Reading a nanobody interface, one substitution at a time

The target is a DUF541 domain-containing protein from Xanthobacter, possibly a single domain of it: MGARELVPPQRGIYVGSIYYVSEPPTAQLETPTNLESLCDTQPDLKIYGVANPVPETVADINLLLDTRLQGSLAGLSTQLISLGLSGNVGDYYEYKLTNVSKYAISEASAQTVFEGMARQTACNRAIARHASQGIYQIKATYVGDLVFQRKQGAGVDASVSAKLGKVEPTVKATFSRTLNLGFSGKGLVFSFVPILRTPAIPRS
The binder is a nanobody of 115 residues, and its starting sequence is: QVQLVESGGGLVQAGGSLRLSCAASGFTVDDGFNYWYRQAPGKEREWVAAILVRADGTEYADSVKGRFTISRDNAKNTVYLQMNSLKPEDTAVYYCYVLLGVGYWGQGTQVTVSA

Modelled complex:
């Protein structure tokens, strides 16, 4: 199972933790989007003899290069041109995930953590209650800060800066709406790598 | 390949007993977590009983406590569900489920309890 998008991004998804799908589908899902925590919601993996993951820096993700966004920004290009600016929103603004870190453990370590959690009576009961809803363990997360800002050097000229100030709220709102970003903030999980522990049994 | 085969289901009068078996192949039952589930017509599959890794303990749903006993025989690589004092509401397909690193379901065995 490869990396999956988490839409909307959220806090509270942790490497090693076990999740179930809160509203089971009528068909088996490949990408769970409504995960609920089972056992320990924020485990210290050292309890299970596994080192906690060390963050691994990854490249920033520029969301303005997303093809889903390009068409929605076309109307904004017209506004920029009418102000005497470049029609390319990306010449002036960044909307991206910054300080992106990957947190990961090995498959073997994930198995060790899973067995350790499942040996606990309360956790075993939770797993048993929800096994038909699909059980997933998180092997890796991608975490970043969602930032909207002017690009370096954009608006150095006071006249340009004033013009950009007029469109800036609209640019930010258009981006958030188009990409279904319900919030902004730091330390958001945008992607995760699941291990399928039990597939969901579809509801009849 | 892991396989689970349930047997021992059938028709029984209320108050009677049945013993279900779940024969495992492709793994050792003592290495995983072993469970029984049941599914009545038109209802969601529900958990019935569990036995922890290496027989450290057993757990039961409230509706079957005191009547059902989960056990295993490592020499036969088989998990059992002893069902006593059966009631018509115990009528269901009973499934064996084993959690190793991945969960596996058996095919199910029908239990019918007549009044």
């Amino acid at each position: 199972m490869g990396a999956r998008e988490l839409v909307p991004p959220q806090r509270g998804i942790y490497v090693g933790s076990i999740y179930y799908v809160s509203e089971p589908p009528t068909a088996q899902l490949e990408t769970p989007t409504n995960l609920e925590s089972l056992c320990d919601t924020q485990p210290d993996l050292k309890i299970y003899g596994v080192a906690n993951p060390v963050p691994e820096t990854v490249a920033d993700i520029n969301l303005l290069l997303d093809t889903r966004l390009q068409g929605s920004l076309a109307g904004l290009s017209t506004q920029l041109i009418s102000l005497g600016l470049s029609g390319n929103v990306g010449d002036y603004y960044e909307y991206k995930l910054t300080n992106v870190s990957k947190y990961a453990i090995s498959e073997a370590s994930a198995q060790t953590v899973f067995e350790g959690m499942a040996r606990q009576t309360a956790c075993n009961r939770a797993i048993a209650r929800h096994a038909s809803q699909g059980i997933y363990q998180i092997k890796a997360t991608y975490v970043g800060d969602l930032v909207f800002q002017r690009k370096q050097g954009a608006g150095v000229d006071a006249s340009v800066s004033a013009k950009l100030g007029k469109v800036e709220p609209t640019v930010k709102a258009t981006f958030s709406r188009t990409l279904n970003l319900g919030f902004s903030g730091k330390g958001l999980v945008f992607s995760f790598v699941p291990i399928l522990r039990t597939p969901a049994i579809p509801r009849s | 390949q892991v396989q689970l085969v349930e047997s021992g289901g059938g028709l029984v009068q209320a108050g009677g007993s049945l013993r279900l078996s779940c024969a495992a192949s492709g793994f050792t039952v003592d290495d995983g977590f072993n469970y029984w589930y049941r599914q009545a017509p038109g209802k969601e599959r529900e958990w019935v009983a569990a036995i922890l890794v290496r027989a450290d303990g057993t757990e039961y749903a409230d509706s079957v406590k005191g009547r059902f006993t989960i056990s295993r025989d490592n020499a036969k690589n088989t998990v059992y569900l002893q069902m006593n004092s059966l009631k018509p509401e115990d009528t269901a397909v009973y499934y064996c489920y084993v959690l190793l690193g991945v969960g596996y379901w058996g095919q199910g065995t029908q239990v019918t309890v007549s009044a």

The site on the target combines three kinds of surface. Helices supply Gln111, Phe114, Glu115, Ala118, Arg119, Thr121, Asn124, Arg125, Ile127, Ala128 and Ala131. Strands supply Leu196, Arg197 and Thr198, and loops add Gln120, Pro199, Ile201 and Arg203. It is a mixed surface, with greasy patches among several positively charged arginines.

The binder meets its target through three loops, CDR1, CDR2 and CDR3, held up by a framework. Residues are numbered sequentially along each chain, not by an antibody scheme. Structures and binding outcomes here are all computed, and none should be taken for a laboratory measurement. Each variant is compared with the reference, meaning the best design so far, which at first is the starting design. The model does not place that starting design with confidence, so its contacts cannot be read.

What happens when two CDR2 residues change together, V53P + G57R, bringing in a rigid proline and a long, positively charged arginine? The pair is predicted to strengthen binding, and it becomes the new reference. No earlier contacts are available for comparison. In the new model, the binder's backbone at Pro53 hydrogen-bonds to the target's Arg119, while the Arg57 side chain hydrogen-bonds to the backbone of that same Arg119. The arginine probably helps by reaching a partner that glycine, with no side chain, could not, but the two substitutions are not separated here.

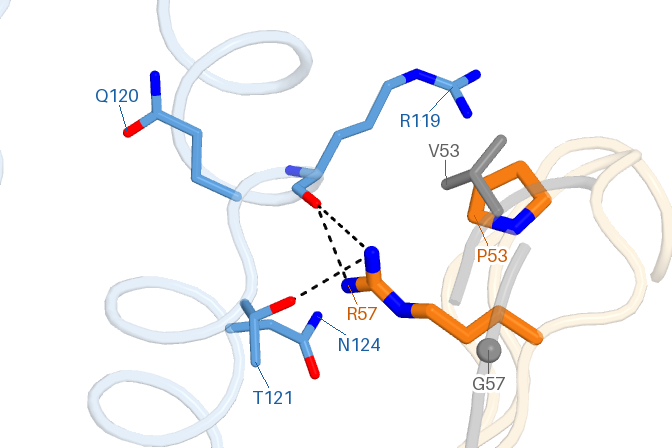
Close-up of V53P + G57R near the target's Arg119, Gln120, Thr121 and Asn124, with the old side chains in gray, the new ones in orange and the target in blue. Only one of the repeated predictions is pictured each time, with dashes for its possible hydrogen bonds; the text counts only contacts that most of the models share.

Can the acidic Glu59, also in CDR2, be swapped for an uncharged methionine, E59M? This variant is expected to be a weaker binder, so the reference stays. In the reference, Glu59 forms a salt bridge with the target's Arg125. With methionine the model no longer settles on a reliable placement. The likely reason is charge: methionine cannot pair with an arginine as glutamate does.

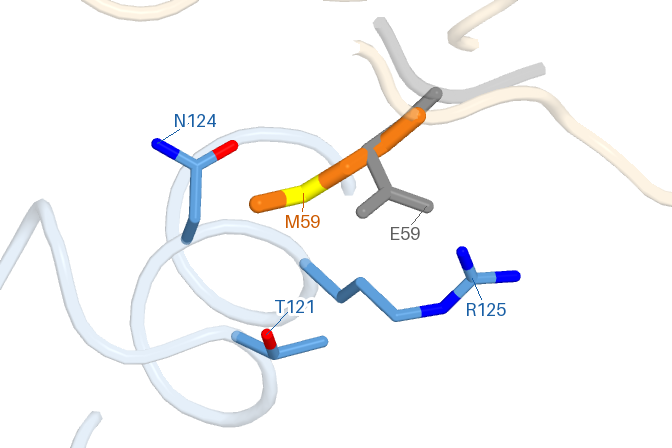
Close-up of E59M with the target's Thr121, Asn124 and Arg125.

What if one substitution falls in CDR2 and another in CDR3, L52N + Y97R, trading a greasy residue for a polar one and an aromatic one for a positive charge? The combination is computed to be strongly unfavorable and is not kept. In the reference, Leu52 makes only slight contact with the target's Arg119 and Asn124. Tyr97 does more, packing against Ala131 and Thr198 and hydrogen-bonding to Thr198. Neither new residue has a dependable position in the model. Losing the aromatic ring at 97 may matter, though this variant cannot say which substitution costs more.

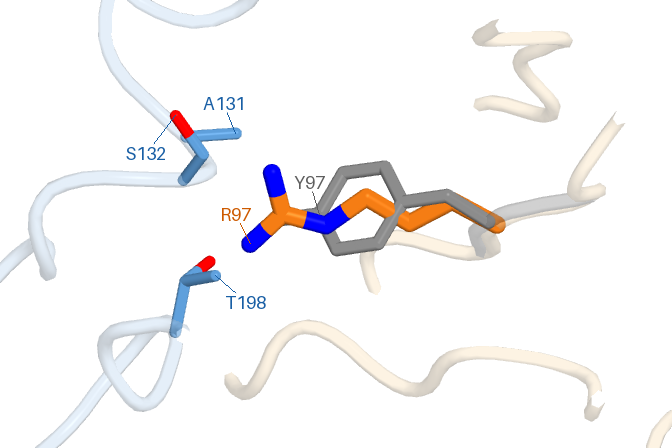
Close-up of Y97R, with the variant laid onto the earlier design's pose, beside the target's Ala131, Ser132 and Thr198.

How does CDR3 take two aromatic exchanges at once, Y97H + L99W? Badly, by the model's account: the pair is predicted to weaken binding by a large margin, and the reference is unchanged. Before the change, Tyr97 has its packing and hydrogen bond at Ala131 and Thr198, and Leu99 packs against the target's Phe114. Afterward, neither contact can be traced with confidence. Tryptophan is much bulkier than leucine and may not fit the same space, but the blame cannot be divided between the two positions.

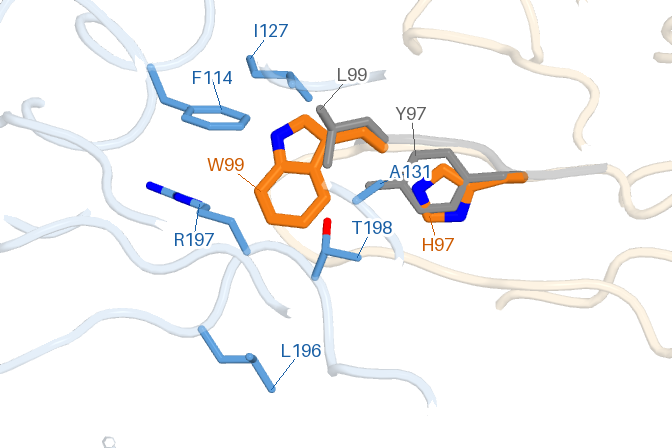
Close-up of Y97H + L99W, with the variant laid onto the earlier design's pose, near the target's Phe114, Ile127, Ala131, Leu196, Arg197 and Thr198.

Does Val102, near the end of CDR3, gain from becoming a far larger greasy residue, V102W? It is expected to be a weaker binder, and the reference stands. Val102 has only light contact with the target's Leu196 and Arg197, which might seem to leave room for more. Yet the model gives no trustworthy pose for the tryptophan. Its size is the probable problem.

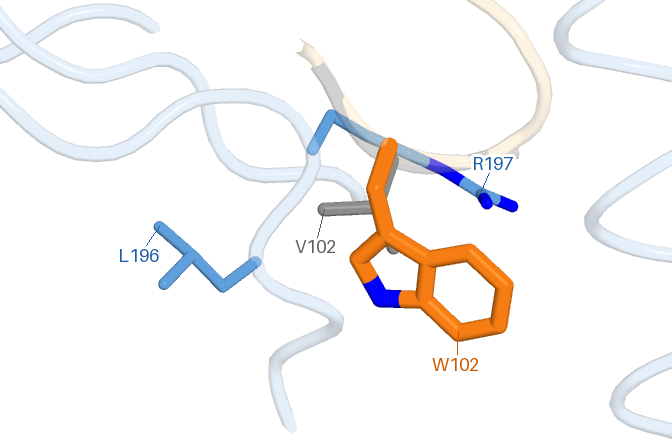
Close-up of V102W with the target's Leu196 and Arg197.

What does a negative charge do one position earlier, where G101E gives CDR3 a side chain in place of none? This variant is computed to be favorable, and it replaces the reference. The binder's backbone at 101 hydrogen-bonds to the target's Arg197 both before and after. What is new is next door, where Val102 now packs against Leu196. A negative charge near Arg197 could also help, but no contact by the Glu101 side chain appears, so the gain is only partly explained.

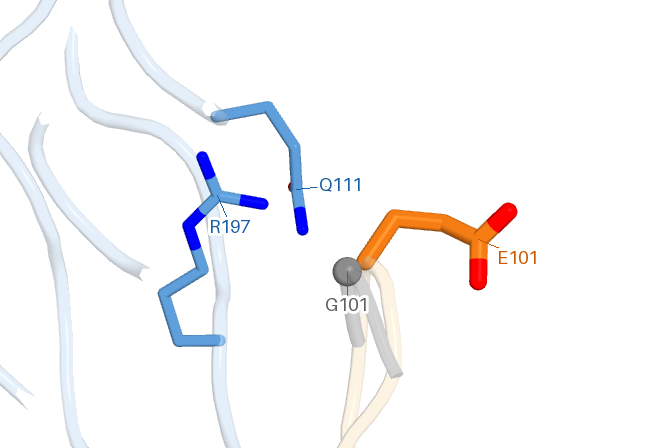
Close-up of G101E with the target's Gln111 and Arg197.

If acid is acceptable at 101, is it also acceptable at 102, as V102D? The model's answer is a large loss: this substitution is predicted to weaken binding severely, and it is set aside. In the reference, Val102 packs against the target's Leu196 and Arg197. No reliable contact remains for Asp102, even with an arginine close by. A charged side chain is a poor stand-in for a greasy one beside leucine, which probably outweighs any attraction to Arg197.

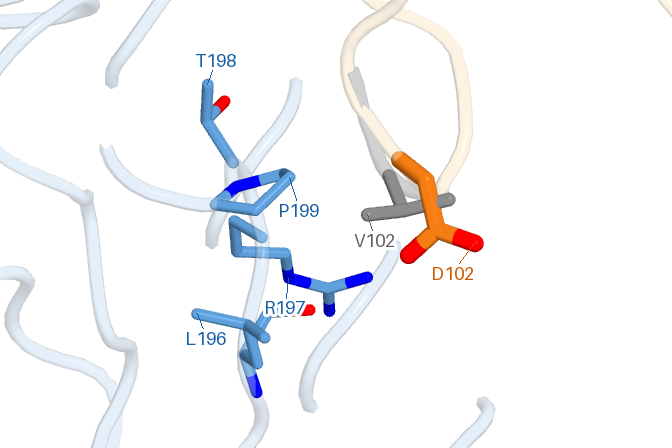
Close-up of V102D with the target's Leu196, Arg197, Thr198 and Pro199.

In CDR1, can Tyr35 shrink to threonine, Y35T, which keeps a hydroxyl but loses the ring? The variant is expected to be a much weaker binder, so the reference is retained. Tyr35 does two jobs, hydrogen-bonding to the target's Asn124 and packing against Ala128. Neither can be seen with confidence for Thr35. Threonine is probably too small to replace the aromatic ring.

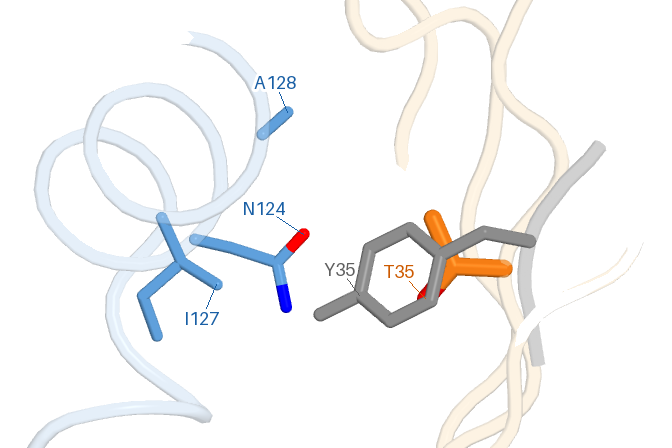
Close-up of Y35T with the target's Asn124, Ile127 and Ala128.

What about another CDR1 aromatic, Phe33, cut down to a small greasy residue by F33V? It is computed to be unfavorable, and the design does not advance. Phe33 packs against the target's Glu115, Ala118 and Arg119, whereas Val33 has just a faint contact with Asn124. The packing of Val102 on Leu196, over in CDR3, disappears as well. Valine likely offers too little surface to cover what the phenylalanine ring covers.

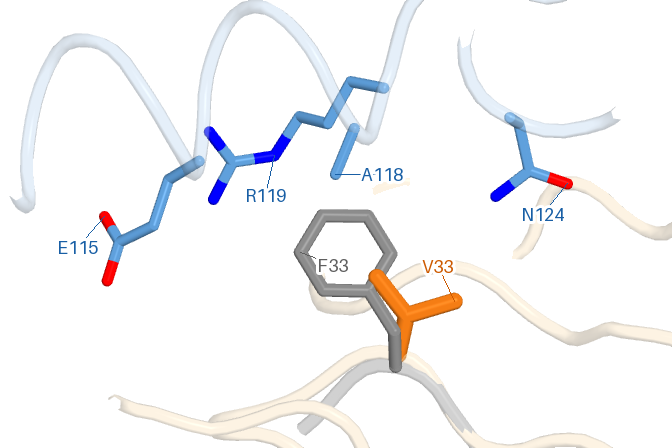
Close-up of F33V with the target's Glu115, Ala118, Arg119 and Asn124.

Would Tyr35 fare differently as leucine, Y35L, which is greasy and fairly large but has no hydroxyl? It is predicted to weaken binding greatly, and the reference remains. The hydrogen bond to Asn124 and the packing on Ala128 are what the tyrosine provides, and the model finds no firm placement for Leu35. Leucine cannot form that side-chain hydrogen bond, which is a plausible part of the loss.

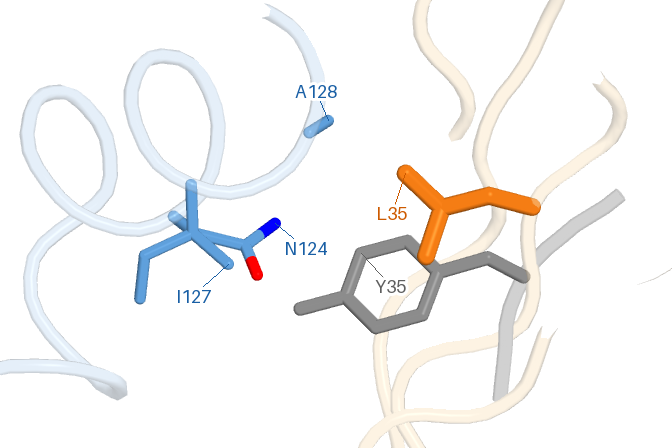
Close-up of Y35L with the target's Asn124, Ile127 and Ala128.

Is leucine, closer in size to phenylalanine than valine is, a workable substitute at position 33, as F33L? This variant is expected to be a far weaker binder, and it is not carried forward. Phe33's packing on Glu115, Ala118 and Arg119 is replaced by no contact that can be read reliably. The missing aromatic ring is again a reasonable suspect, although the contacts do not explain why leucine does worse than valine.

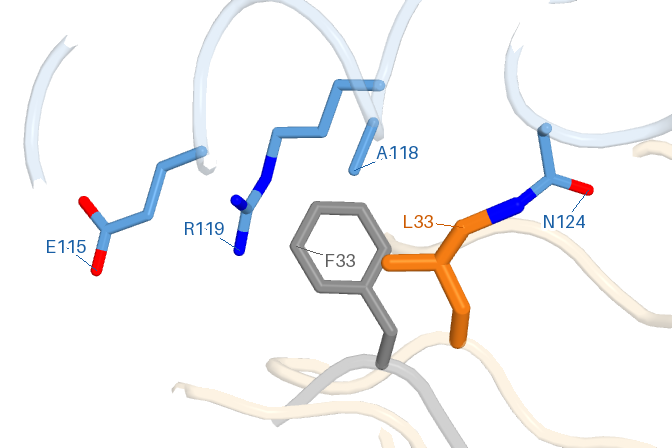
Close-up of F33L with the target's Glu115, Ala118, Arg119 and Asn124.

How much does the side chain of Leu52 in CDR2 contribute, if L52G removes it altogether? A good deal, it seems: the substitution is computed to be highly unfavorable, and the reference holds. Leu52 now packs against the target's Arg119, and glycine leaves the model without a confident arrangement. Glycine has no side chain to pack with, which probably accounts for much of the loss.

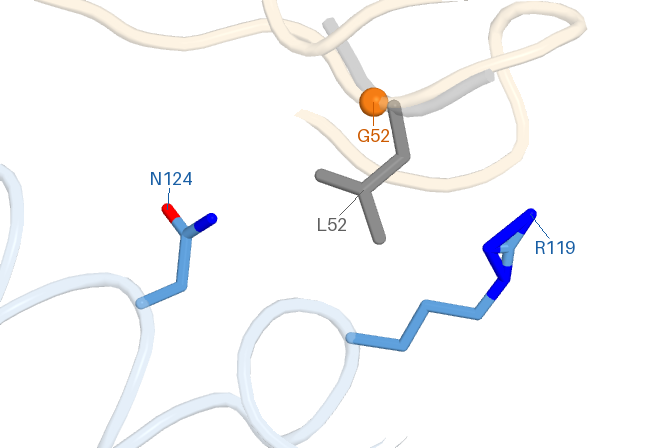
Close-up of L52G with the target's Arg119 and Asn124.

What if small, neutral Ala55 in CDR2 takes on a negative charge, A55D? The variant is predicted to strengthen binding, and it becomes the new reference. Ala55 has no consistent contact with the target, while Asp55 forms a salt bridge with Arg119. Val102 also gains packing against Pro199. The pairing of opposite charges is the most likely source of the improvement.

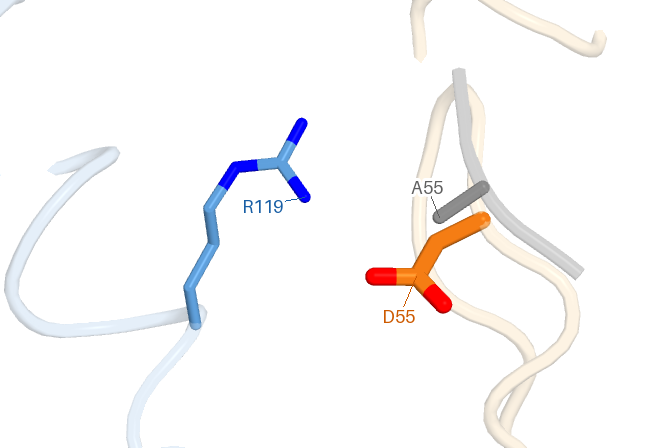
Close-up of A55D with the target's Arg119.

Could a long, positively charged side chain serve at position 35, as Y35K? It is expected to be a much weaker binder, and the reference is kept. Once more the tyrosine's hydrogen bond to Asn124 and packing on Ala128 give way to a pose too uncertain to interpret. Lysine has length and polarity but no aromatic ring, and that probably counts against it.

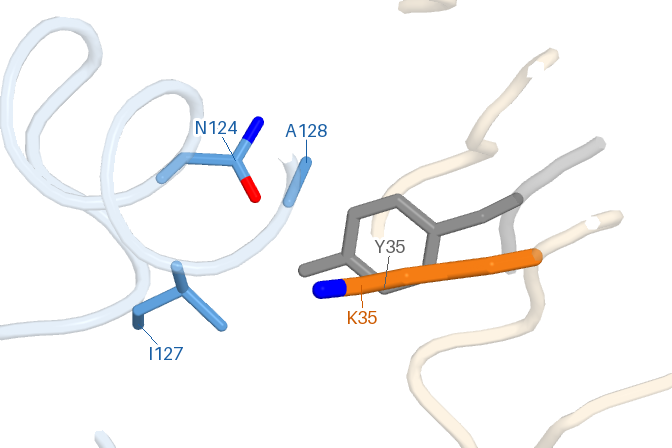
Close-up of Y35K with the target's Asn124, Ile127 and Ala128.

What does L52N do alone, with Tyr97 left intact? It is computed to be unfavorable, though not drastically so, and it is not adopted. Leu52 packs against Arg119, while Asn52 keeps only a marginal contact with Arg119 and Asn124. A polar, less greasy side chain probably packs less well here.

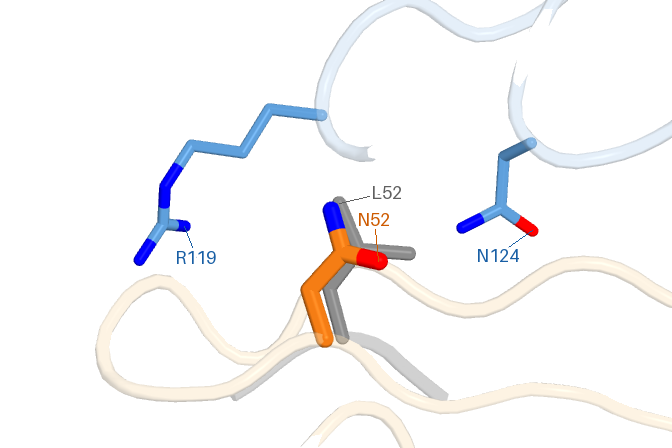
Close-up of L52N with the target's Arg119 and Asn124.

Finally, how does a paired change in CDR1 and CDR2 behave, Y35Q + L52I, where one residue loses its ring and the other only changes its branching? The pair is predicted to weaken binding by a wide margin, and the reference stays as it is. Tyr35's contacts with Asn124 and Ala128, and Leu52's packing on Arg119, all lack a confident counterpart. The loss of the ring at 35 may dominate, but L52I is never seen by itself.

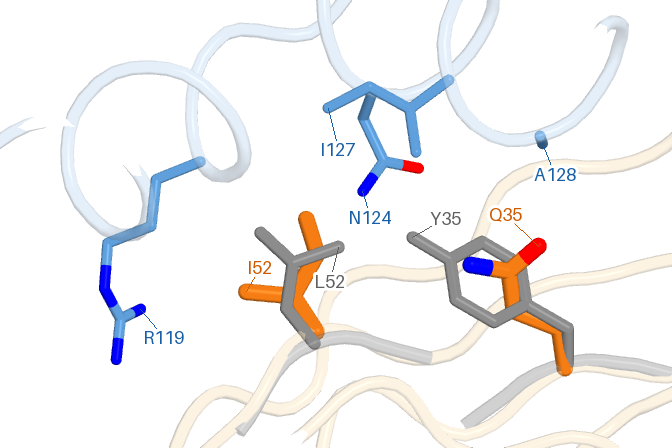
Close-up of Y35Q + L52I, with the variant laid onto the earlier design's pose, near the target's Arg119, Asn124, Ile127 and Ala128.

The overall best is therefore the reference carrying V53P + G57R + G101E + A55D. It is predicted to be a far stronger binder than the starting design, with an interface modeled at moderate confidence: QVQLVESGGGLVQAGGSLRLSCAASGFTVDDGFNYWYRQAPGKEREWVAAILPRDDRTEYADSVKGRFTISRDNAKNTVYLQMNSLKPEDTAVYYCYVLLEVGYWGQGTQVTVSA

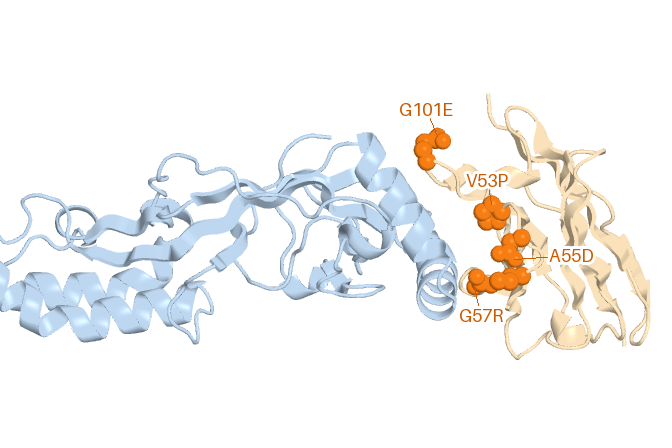
The whole final complex, with the target in pale blue, the binder in pale orange and the side chains that differ from the start shown as orange spheres.

What does this target want from a binder? The predictions favor acidic side chains opposite its arginines: Asp55 facing Arg119, and Glu59 facing Arg125. Glu44 in the framework also pairs with Arg203, though it is never varied. Glu101 is favored too, for reasons the contacts leave partly open. Arg57 is a useful exception to the charge pattern, since its side chain hydrogen-bonds to the backbone of Arg119 and to Thr121. It arrives together with Pro53, so their shares remain unknown.

Between these charges, the predictions favor aromatic and greasy residues. Position 33 wants phenylalanine, and 35 wants tyrosine, with its ring and hydroxyl together. Position 52 favors leucine over glycine or asparagine, with isoleucine unresolved. Position 102 suits a modest greasy residue such as valine. Tyr97 and Leu99 look valuable, but they are only changed in combinations, so that advice is tentative.

What the predictions advise against is trimming the CDR1 aromatics, removing the acid at 59, or putting either a bulky ring or a charge at 102. The broader lesson is that the same chemistry can succeed at one position and fail at the next: an acid is favored at 101 and strongly disfavored at 102. It pays to ask what a residue already does before replacing it.